The target is a bacterial SMP-30/Gluconolactonase/LRE-like region domain-containing protein.

Target sequence: MEFLLVSSANSDEVLRYDATTGFFLDVFASGGGLDNPFGLTFGPDGNLYVSSSLTDQVLRYDGTTGFWRCTFWG

Starting nanobody, numbered sequentially along the chain: EVQLVESGGGLVQAGGSLRLSCAASGFTHDIDSTYWYRQAPGKEREWVAAIDNGGDTNYADSVKGRFTISRDNSKNTVYLQMNSLKPEDTAVYYCNVIVRLAVFLILEYWGQGTQVTVSS

Co-folded model of the target and the binder:
Amino acid sequence: MEFLLVSSANSDEVLRYDATTGFFLDVFASGGGLDNPFGLTFGPDGNLYVSSSLTDQVLRYDGTTGFWRCTFWG
Amino acid sequence: EVQLVESGGGLVQAGGSLRLSCAASGFTHDIDSTYWYRQAPGKEREWVAAIDNGGDTNYADSVKGRFTISRDNSKNTVYLQMNSLKPEDTAVYYCNVIVRLAVFLILEYWGQGTQVTVSS
């Protein structure tokens, strides 16, 4: 299976799409104070890290469930 | 066409070893990182091990010292060597490959999984 993960600054979410069809699937990650997300990466622990540009923070979300785990200040 | 093919699963007695393979083909972009996950019946999928494009590795606490992730770039294949297997390691093991297209945009690929069963 192939997924596209993209940060959505307008909705303050990480969105997941089917990479083959382009159809929207779900909101992979949100919450925890995420504001104007931009950069995203999977870290060495398998979790998703997302920069929150307007708060100067990095948020950590569970790499499987997308639940917010922790916030790091800039 | 992009393909991820896991292999090497099977039935093994506790204390035994298995080596899983994740063979990648058809990728038009460099692979950023590769992960192994596992899912036991009735449980959530859990992260097991990671290797990045620089060769740096990381492991879940439950497998440290027993499992080793490695890569053979000539074959585009990532391995999971599993030693000292326990019944608790019984699960379907999944290969997960990440391609970064941009700072804000990731492609995520999953294999179909390979069953590992550890009997006592």
């Amino acid at each position: 299976m192939e997924f596209l993960l993209v940060s959505s600054a307008n909705s303050d979410e990480v969105l997941r799409y089917d990479a083959t069809t382009g159809f929207f699937l779900d909101v992979f990650a949100s919450g925890g104070g995420l504001d104007n997300p931009f950069g995203l990466t999977f870290g060495p622990d398998g979790n998703l890290y997302v920069s929150s540009s307007l708060t100067d923070q990095v948020l950590r979300y569970d790499g499987t469930t997308g639940f917010w785990r922790c916030t790091f200040w800039g | 066409e992009v393909q991820l093919v896991e292999s090497g699963g099977g039935l093994v007695q506790a204390g035994g070893s298995l080596r899983l393979s994740c063979a990648a083909s058809g990728f038009t972009h460099d692979i950023d990182s590769t992960y192994w996950y596992r899912q036991a019946p009735g449980k959530e999928r859990e992260w097991v091990a990671a290797i990045d494009n620089g060769g740096d590795t990381n492991y879940a606490d439950s497998v440290k010292g027993r499992f080793t992730i490695s890569r053979d770039n000539s074959k585009n294949t990532v391995y999971l060597q599993m030693n000292s297997l326990k019944p608790e390691d019984t699960a379907v093991y999944y290969c997960n490959v990440i391609v970064r297209l941009a700072v804000f945009l990731i492609l995520e690929y999953w294999g179909q999984g390979t069953q590992v069963t550890v009997s006592s």

All structures and binding effects described here were inferred by computation, not observed in experiments.

The first candidate combined L to M at position 105 with E to D at position 108, and predicted binding was about unchanged. In the binder's CDR3 loop, M105 lay against target L4 and V6, as leucine had. D108 kept the backbone hydrogen bond to target F3 and also packed against it. These conservative substitutions were not carried forward.

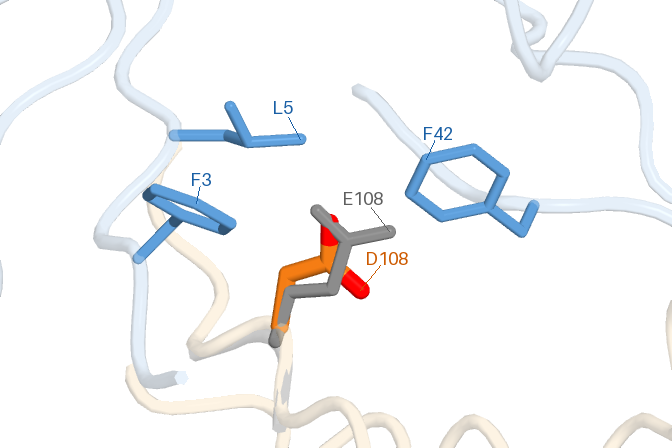
E to D at position 108 with target F3, L5 and F42, showing the old side chain in gray, the new one in orange and the target in blue. Dashes in these pictures mark polar contacts in a single prediction; some don't hold up in repeat predictions, and the text doesn't count them.

Changing I to K at position 98 gave a predicted gain. This CDR3 residue rested on target F42 before and after, as lysine's long hydrocarbon stem allows. The new contacts arose elsewhere, between binder Y37, E44 and R45 and the target's T64–T65 loop, so a small shift in the pose may have been responsible. This candidate became the current lead.

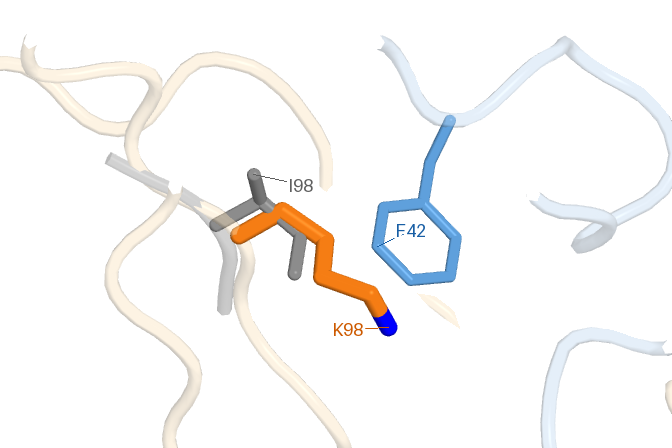
I to K at position 98, with target F42.

With A to F at position 50 and Y to T at position 109, the modelled interaction got stronger. In CDR2, alanine had only grazed target P44, whereas F50 packed against it, and neighboring binder N58 gained a hydrogen bond to that proline's backbone. Aromatic rings often stack well on proline. T109 stayed against target E2 but lost tyrosine's hydrogen bond to it. Both substitutions entered the current lead, their separate contributions unresolved.

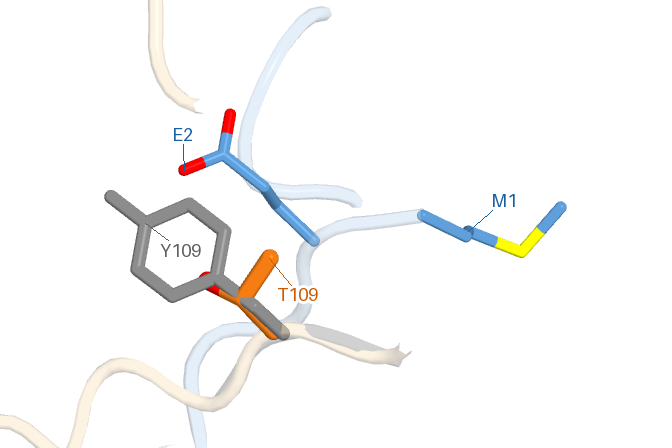
Y to T at position 109, with target M1 and E2.

Pairing V to Y at position 103 with L to W at position 105 brought a predicted loss. Binder Y103 still met target F38 and L40, and W105 still covered target L4 and V6, although binder T109 slipped off target E2. The larger rings found no new partners, but the contacts did not clearly explain the loss.

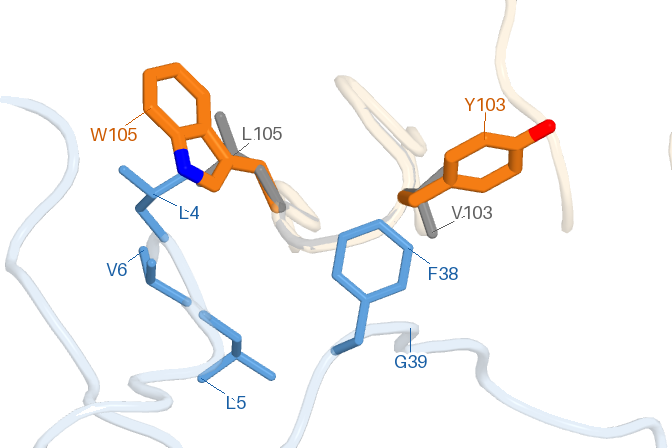
L to W at position 105 and V to Y at position 103, with target L4, L5, V6, F38 and G39.

The next candidate carried Y to H at position 35, V to Y at position 103, I to M at position 106 and E to D at position 108, and its modelled interaction was weaker. In CDR1, Y35 had hydrogen-bonded to the backbone of target F42 and G43 while packing on F42 and G46; the shorter histidine scarcely reached the target. Binder M106 kept its packing on target L40 but lost T41 and F42. Y103 and D108 retained their backbone bonds, leaving positions 35 and 106 as the likelier causes.

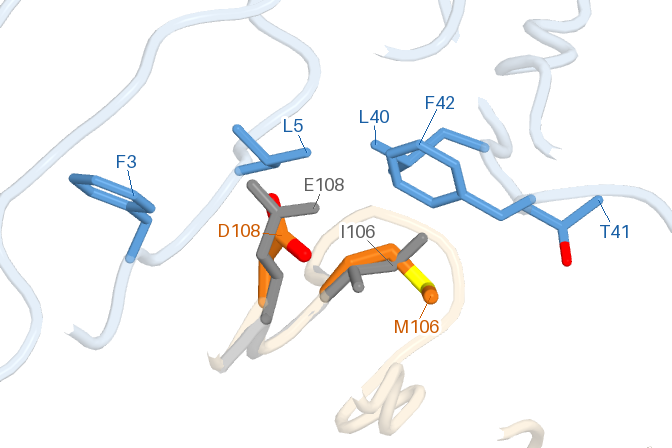
I to M at position 106 and E to D at position 108, with target F3, L5, L40, T41 and F42.

Substituting L to G at position 107 and T to Y at position 109 weakened the modelled interaction. Binder L107 had lain across target E2 and L4, and glycine left that surface largely bare. Y109 packed on target E2 much as threonine had. Lost packing and a more flexible CDR3 backbone were plausible costs.

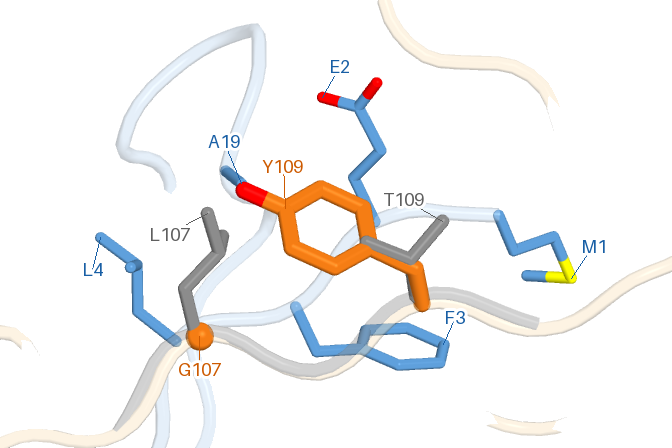
L to G at position 107 and T to Y at position 109, with target M1, E2, F3, L4 and A19.

On its own, R to Q at position 100 made no appreciable difference to predicted binding. Both side chains hydrogen-bonded to the backbone of target L40, suggesting that a neutral donor could do this CDR3 job as well as a charged one. The current lead kept arginine.

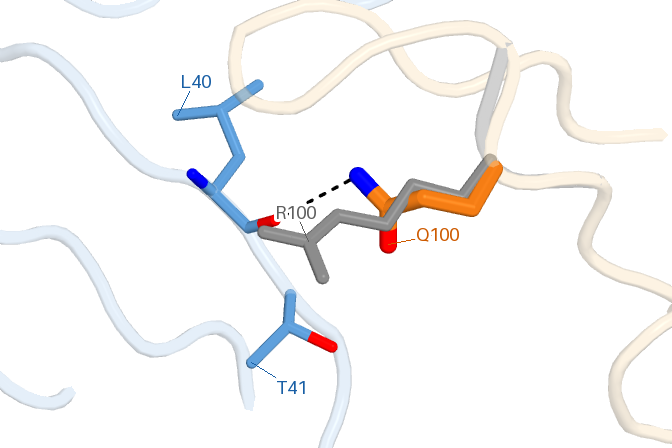
R to Q at position 100, with target L40 and T41.

Combining F to I at position 27, R to Q at position 100, V to M at position 103 and E to Y at position 108 produced a predicted gain. Binder Y108 kept glutamate's backbone bond to target F3, while adding packing on F3 and L5 and a hydrogen bond to R16. Tyrosine suits such a site, with a ring for the hydrophobic surface and a hydroxyl for its polar edge. Binder Q100 also bonded to target T41, M103 preserved valine's contacts, and position 27 had no lasting contact in either form. Although no single substitution could claim the gain, all four passed into the current lead.

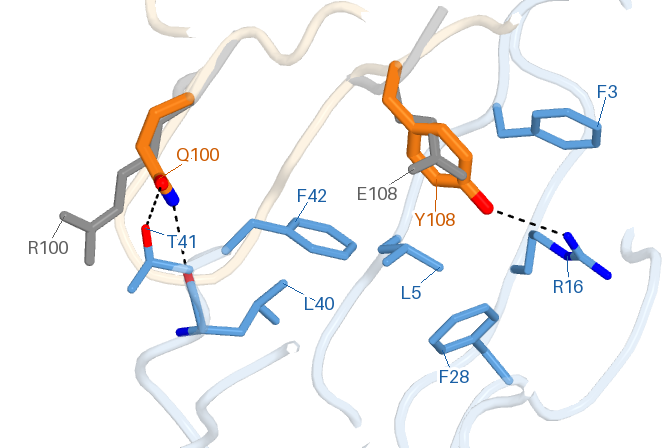
E to Y at position 108 and R to Q at position 100, with target F3, L5, R16, F28, L40, T41 and F42.

A predicted loss followed F to Y at position 104 together with Y to N at position 108. Binder Y104 reproduced phenylalanine's backbone bond to target S7 and its packing on F38. N108, however, kept only the backbone bond to target F3, giving up the ring's packing and the link to R16. That was the more evident cost.

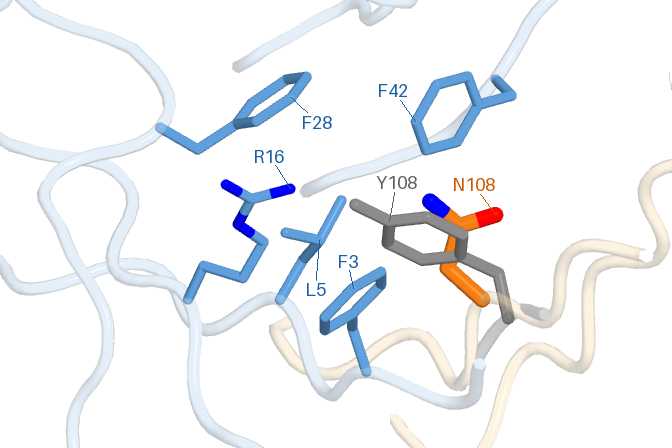
Y to N at position 108, with target F3, L5, R16, F28 and F42.

Changing F to Y at position 50 left the modelled interaction about level. Either ring packed on target P44, and the added hydroxyl found no partner on the target. The current lead retained F50.

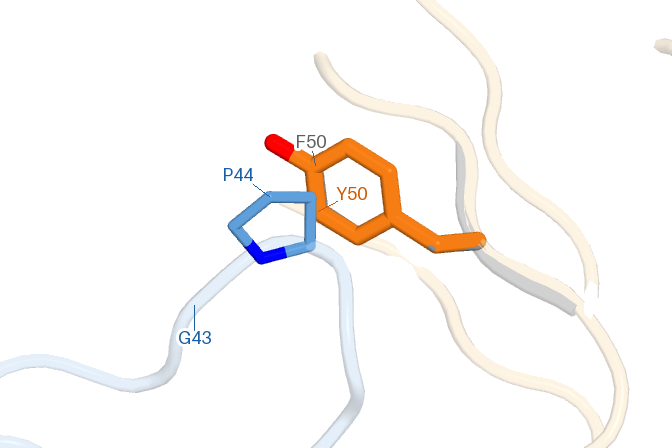
F to Y at position 50, with target G43 and P44.

Changing F to G at position 50 gave a predicted loss. Glycine made no lasting contact, and target P44 also lost its packing with binder W47 and its hydrogen bond from binder N58. The ring therefore seemed both to cover the proline and to hold its own neighbors in place.

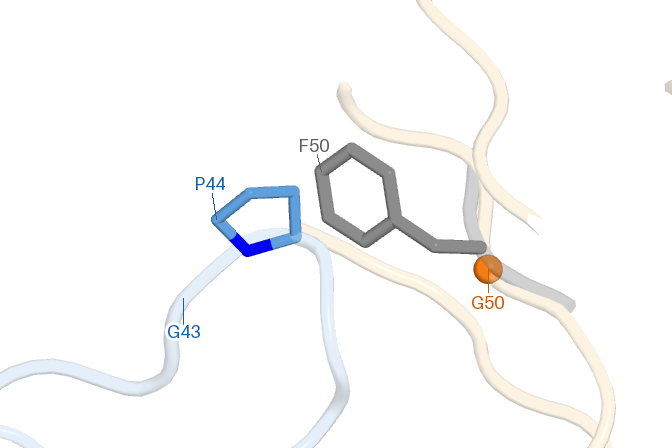
F to G at position 50, with target G43 and P44.

The modelled interaction got weaker with N to Y at position 58, L to V at position 105, L to K at position 107 and Y to E at position 108. Binder Y58 lost the hydrogen bond to target P44, V105 no longer reached target L4, and E108 let go of target L5 and R16. Binder K107 formed a salt bridge with target E2, but the new charge pair apparently could not offset these losses.

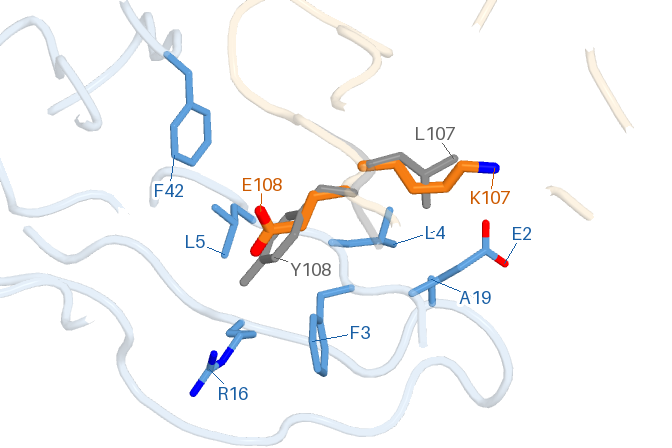
Y to E at position 108 and L to K at position 107, with target E2, F3, L4, L5, R16, A19 and F42.

Together, Y to E at position 35, F to L at position 50, L to F at position 105 and I to A at position 106 caused a large predicted loss. Binder E35 lost tyrosine's bonds to the target backbone, and A106 was too short to cover target L40 and T41. Binder F105 held target V6 but not L4. L50 still met target P44, though binder W47 and N58 stopped packing there. The damage was probably shared among these sites.

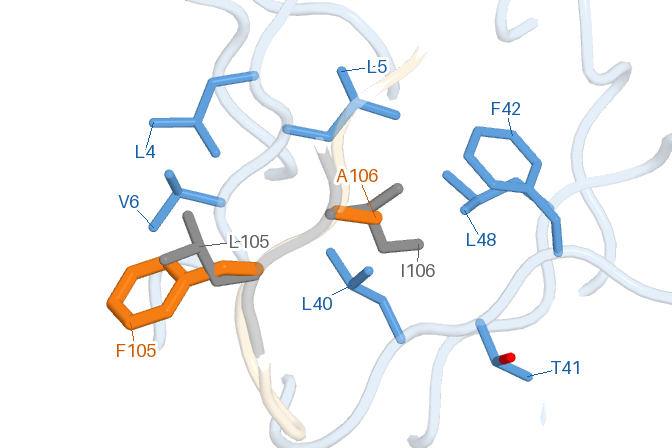
I to A at position 106 and L to F at position 105, with target L4, L5, V6, L40, T41, F42 and L48.

A lone substitution, L to G at position 105, made the modelled interaction weaker. Leucine's packing on target L4 and V6 disappeared, leaving only glancing contact with L5 and L40. This suggested that the position needed a side chain to cover the hydrophobic patch, and perhaps to steady the loop.

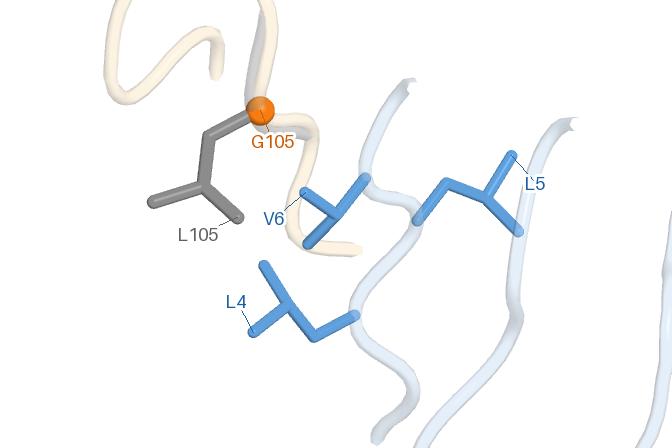
L to G at position 105, with target L4, L5 and V6.

Another candidate joined L to P at position 101, L to V at position 105, I to T at position 106 and T to R at position 109, for a predicted loss. Binder V105 kept target L4 but lost V6, while the smaller, more polar T106 touched target L5 and F42 but left L40 and T41. R109 lost threonine's bond to the backbone of target M1 and formed no salt bridge with E2. Position 101 had made little contact, although proline could have altered the loop's shape.

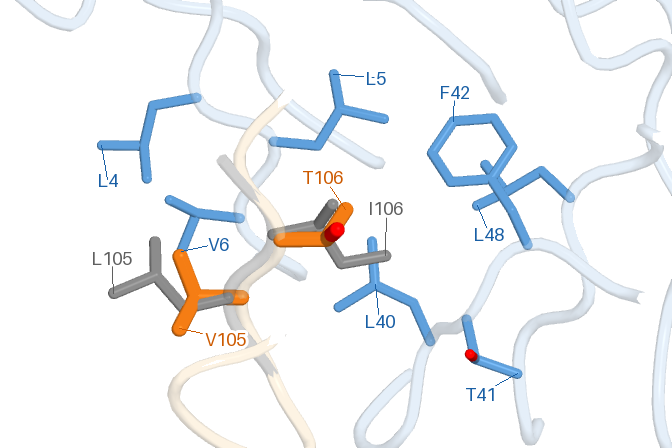
I to T at position 106 and L to V at position 105, with target L4, L5, V6, L40, T41, F42 and L48.

With L to I at position 105 and Y to I at position 108, the modelled interaction weakened. Binder I105 packed on target V6 without L4. I108 found hydrophobic partners in target L5 and F42, but lost the packing on F3 and could not hydrogen-bond to R16.

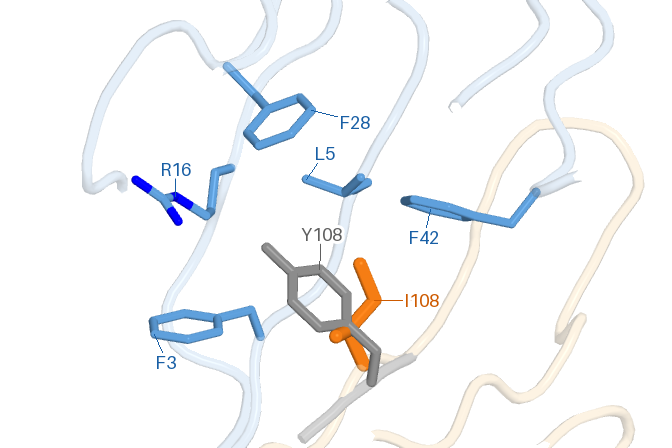
Y to I at position 108, with target F3, L5, R16, F28 and F42.

Tested alone, L to I at position 105 left predicted binding essentially where it was. Isoleucine again held target V6 without L4, so that L4 contact appeared dispensable. The comparison pointed to the removal of binder Y108 as the source of the preceding loss. The current lead kept L105.

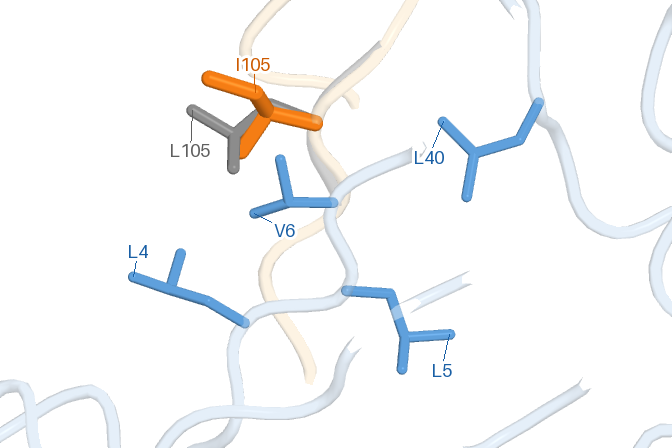
L to I at position 105, with target L4, L5, V6 and L40.

The combination of F to N at position 50, F to Y at position 104, L to V at position 105 and L to N at position 107 made the modelled interaction much weaker. Binder Y104 lost the backbone bond to target S7 and moved from F38 to L40, while V105 and N107 both came off target L4. Binder N50 traded packing on target P44 for a bond to the D45 backbone. Since Y104 had sat normally in an earlier candidate, the displacement of CDR3 probably reflected the substitutions acting together.

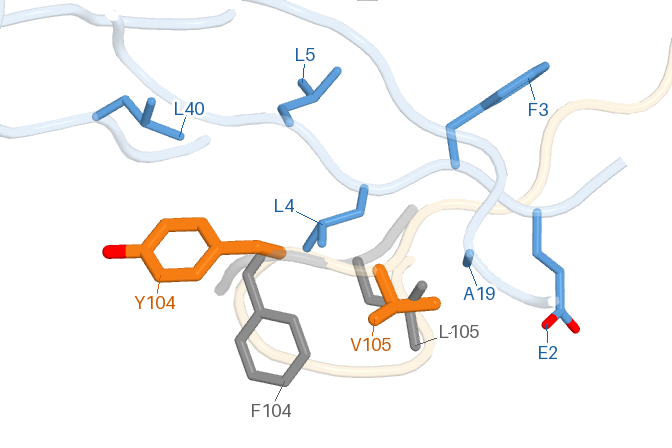
F to Y at position 104 and L to V at position 105, with the old binder laid onto the new pose and target E2, F3, L4, L5, A19 and L40 drawn.

Making Y to V at position 35 and F to T at position 50 led to a predicted loss. Binder T50 still packed on target P44 and bonded to its backbone, although binder N58 lost its own bond there. V35 had no stable contact with the target. Like histidine and glutamate, it could not reproduce tyrosine's reach, though none of these replacements was tested alone.

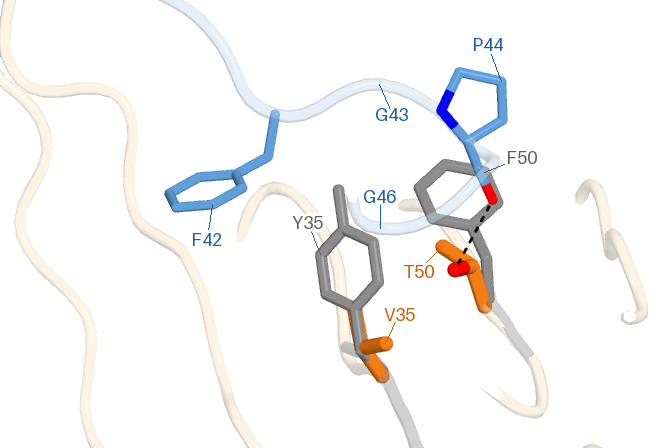
Y to V at position 35 and F to T at position 50, with target F42, G43, P44 and G46.

The best design overall was the current lead, carrying I27, F50, K98, Q100, M103, Y108 and T109. It showed a large predicted gain over the starting nanobody, with a confidently modelled interface.

Final sequence: EVQLVESGGGLVQAGGSLRLSCAASGITHDIDSTYWYRQAPGKEREWVAFIDNGGDTNYADSVKGRFTISRDNSKNTVYLQMNSLKPEDTAVYYCNVKVQLAMFLILYTWGQGTQVTVSS

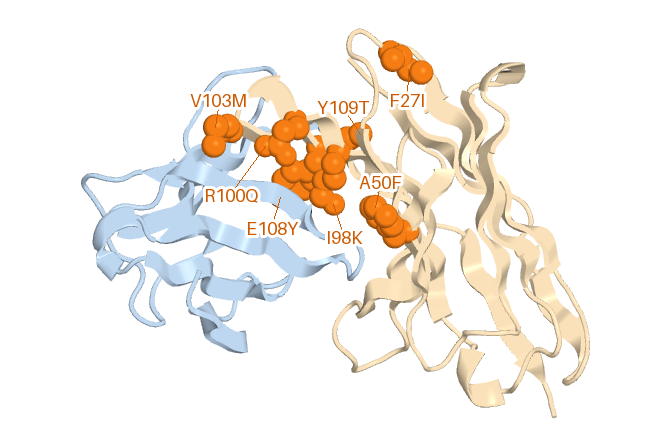
The whole final complex, with the target in pale blue, the binder in pale orange and side chains that differ from the start as orange spheres.

For this target, the predictions favored a CDR3 that lay along the exposed strands, bonding backbone to backbone with target F3, L5, S7 and L40. On the binder, they favored a medium-sized hydrophobic residue at 105 over target V6, isoleucine at 106 against L40, T41 and F42, and tyrosine at 108 spanning F3, L5 and R16. The best design also kept hydrophobic side chains at 103, 104 and 107, lysine at 98 against target F42, and a hydrogen-bond donor at 100, either arginine or glutamine serving.

Outside CDR3, the predictions favored binder Y35 reaching the backbone of target F42 and G43, and an aromatic ring at 50 covering target P44 alongside binder W47 and N58. They argued against glycine at 50 or 105 and against removing Y108. Less certainly, because other substitutions came with them, they disfavored shorter residues at 35, small or polar ones at 106 and 107, and bulky rings at both 103 and 105.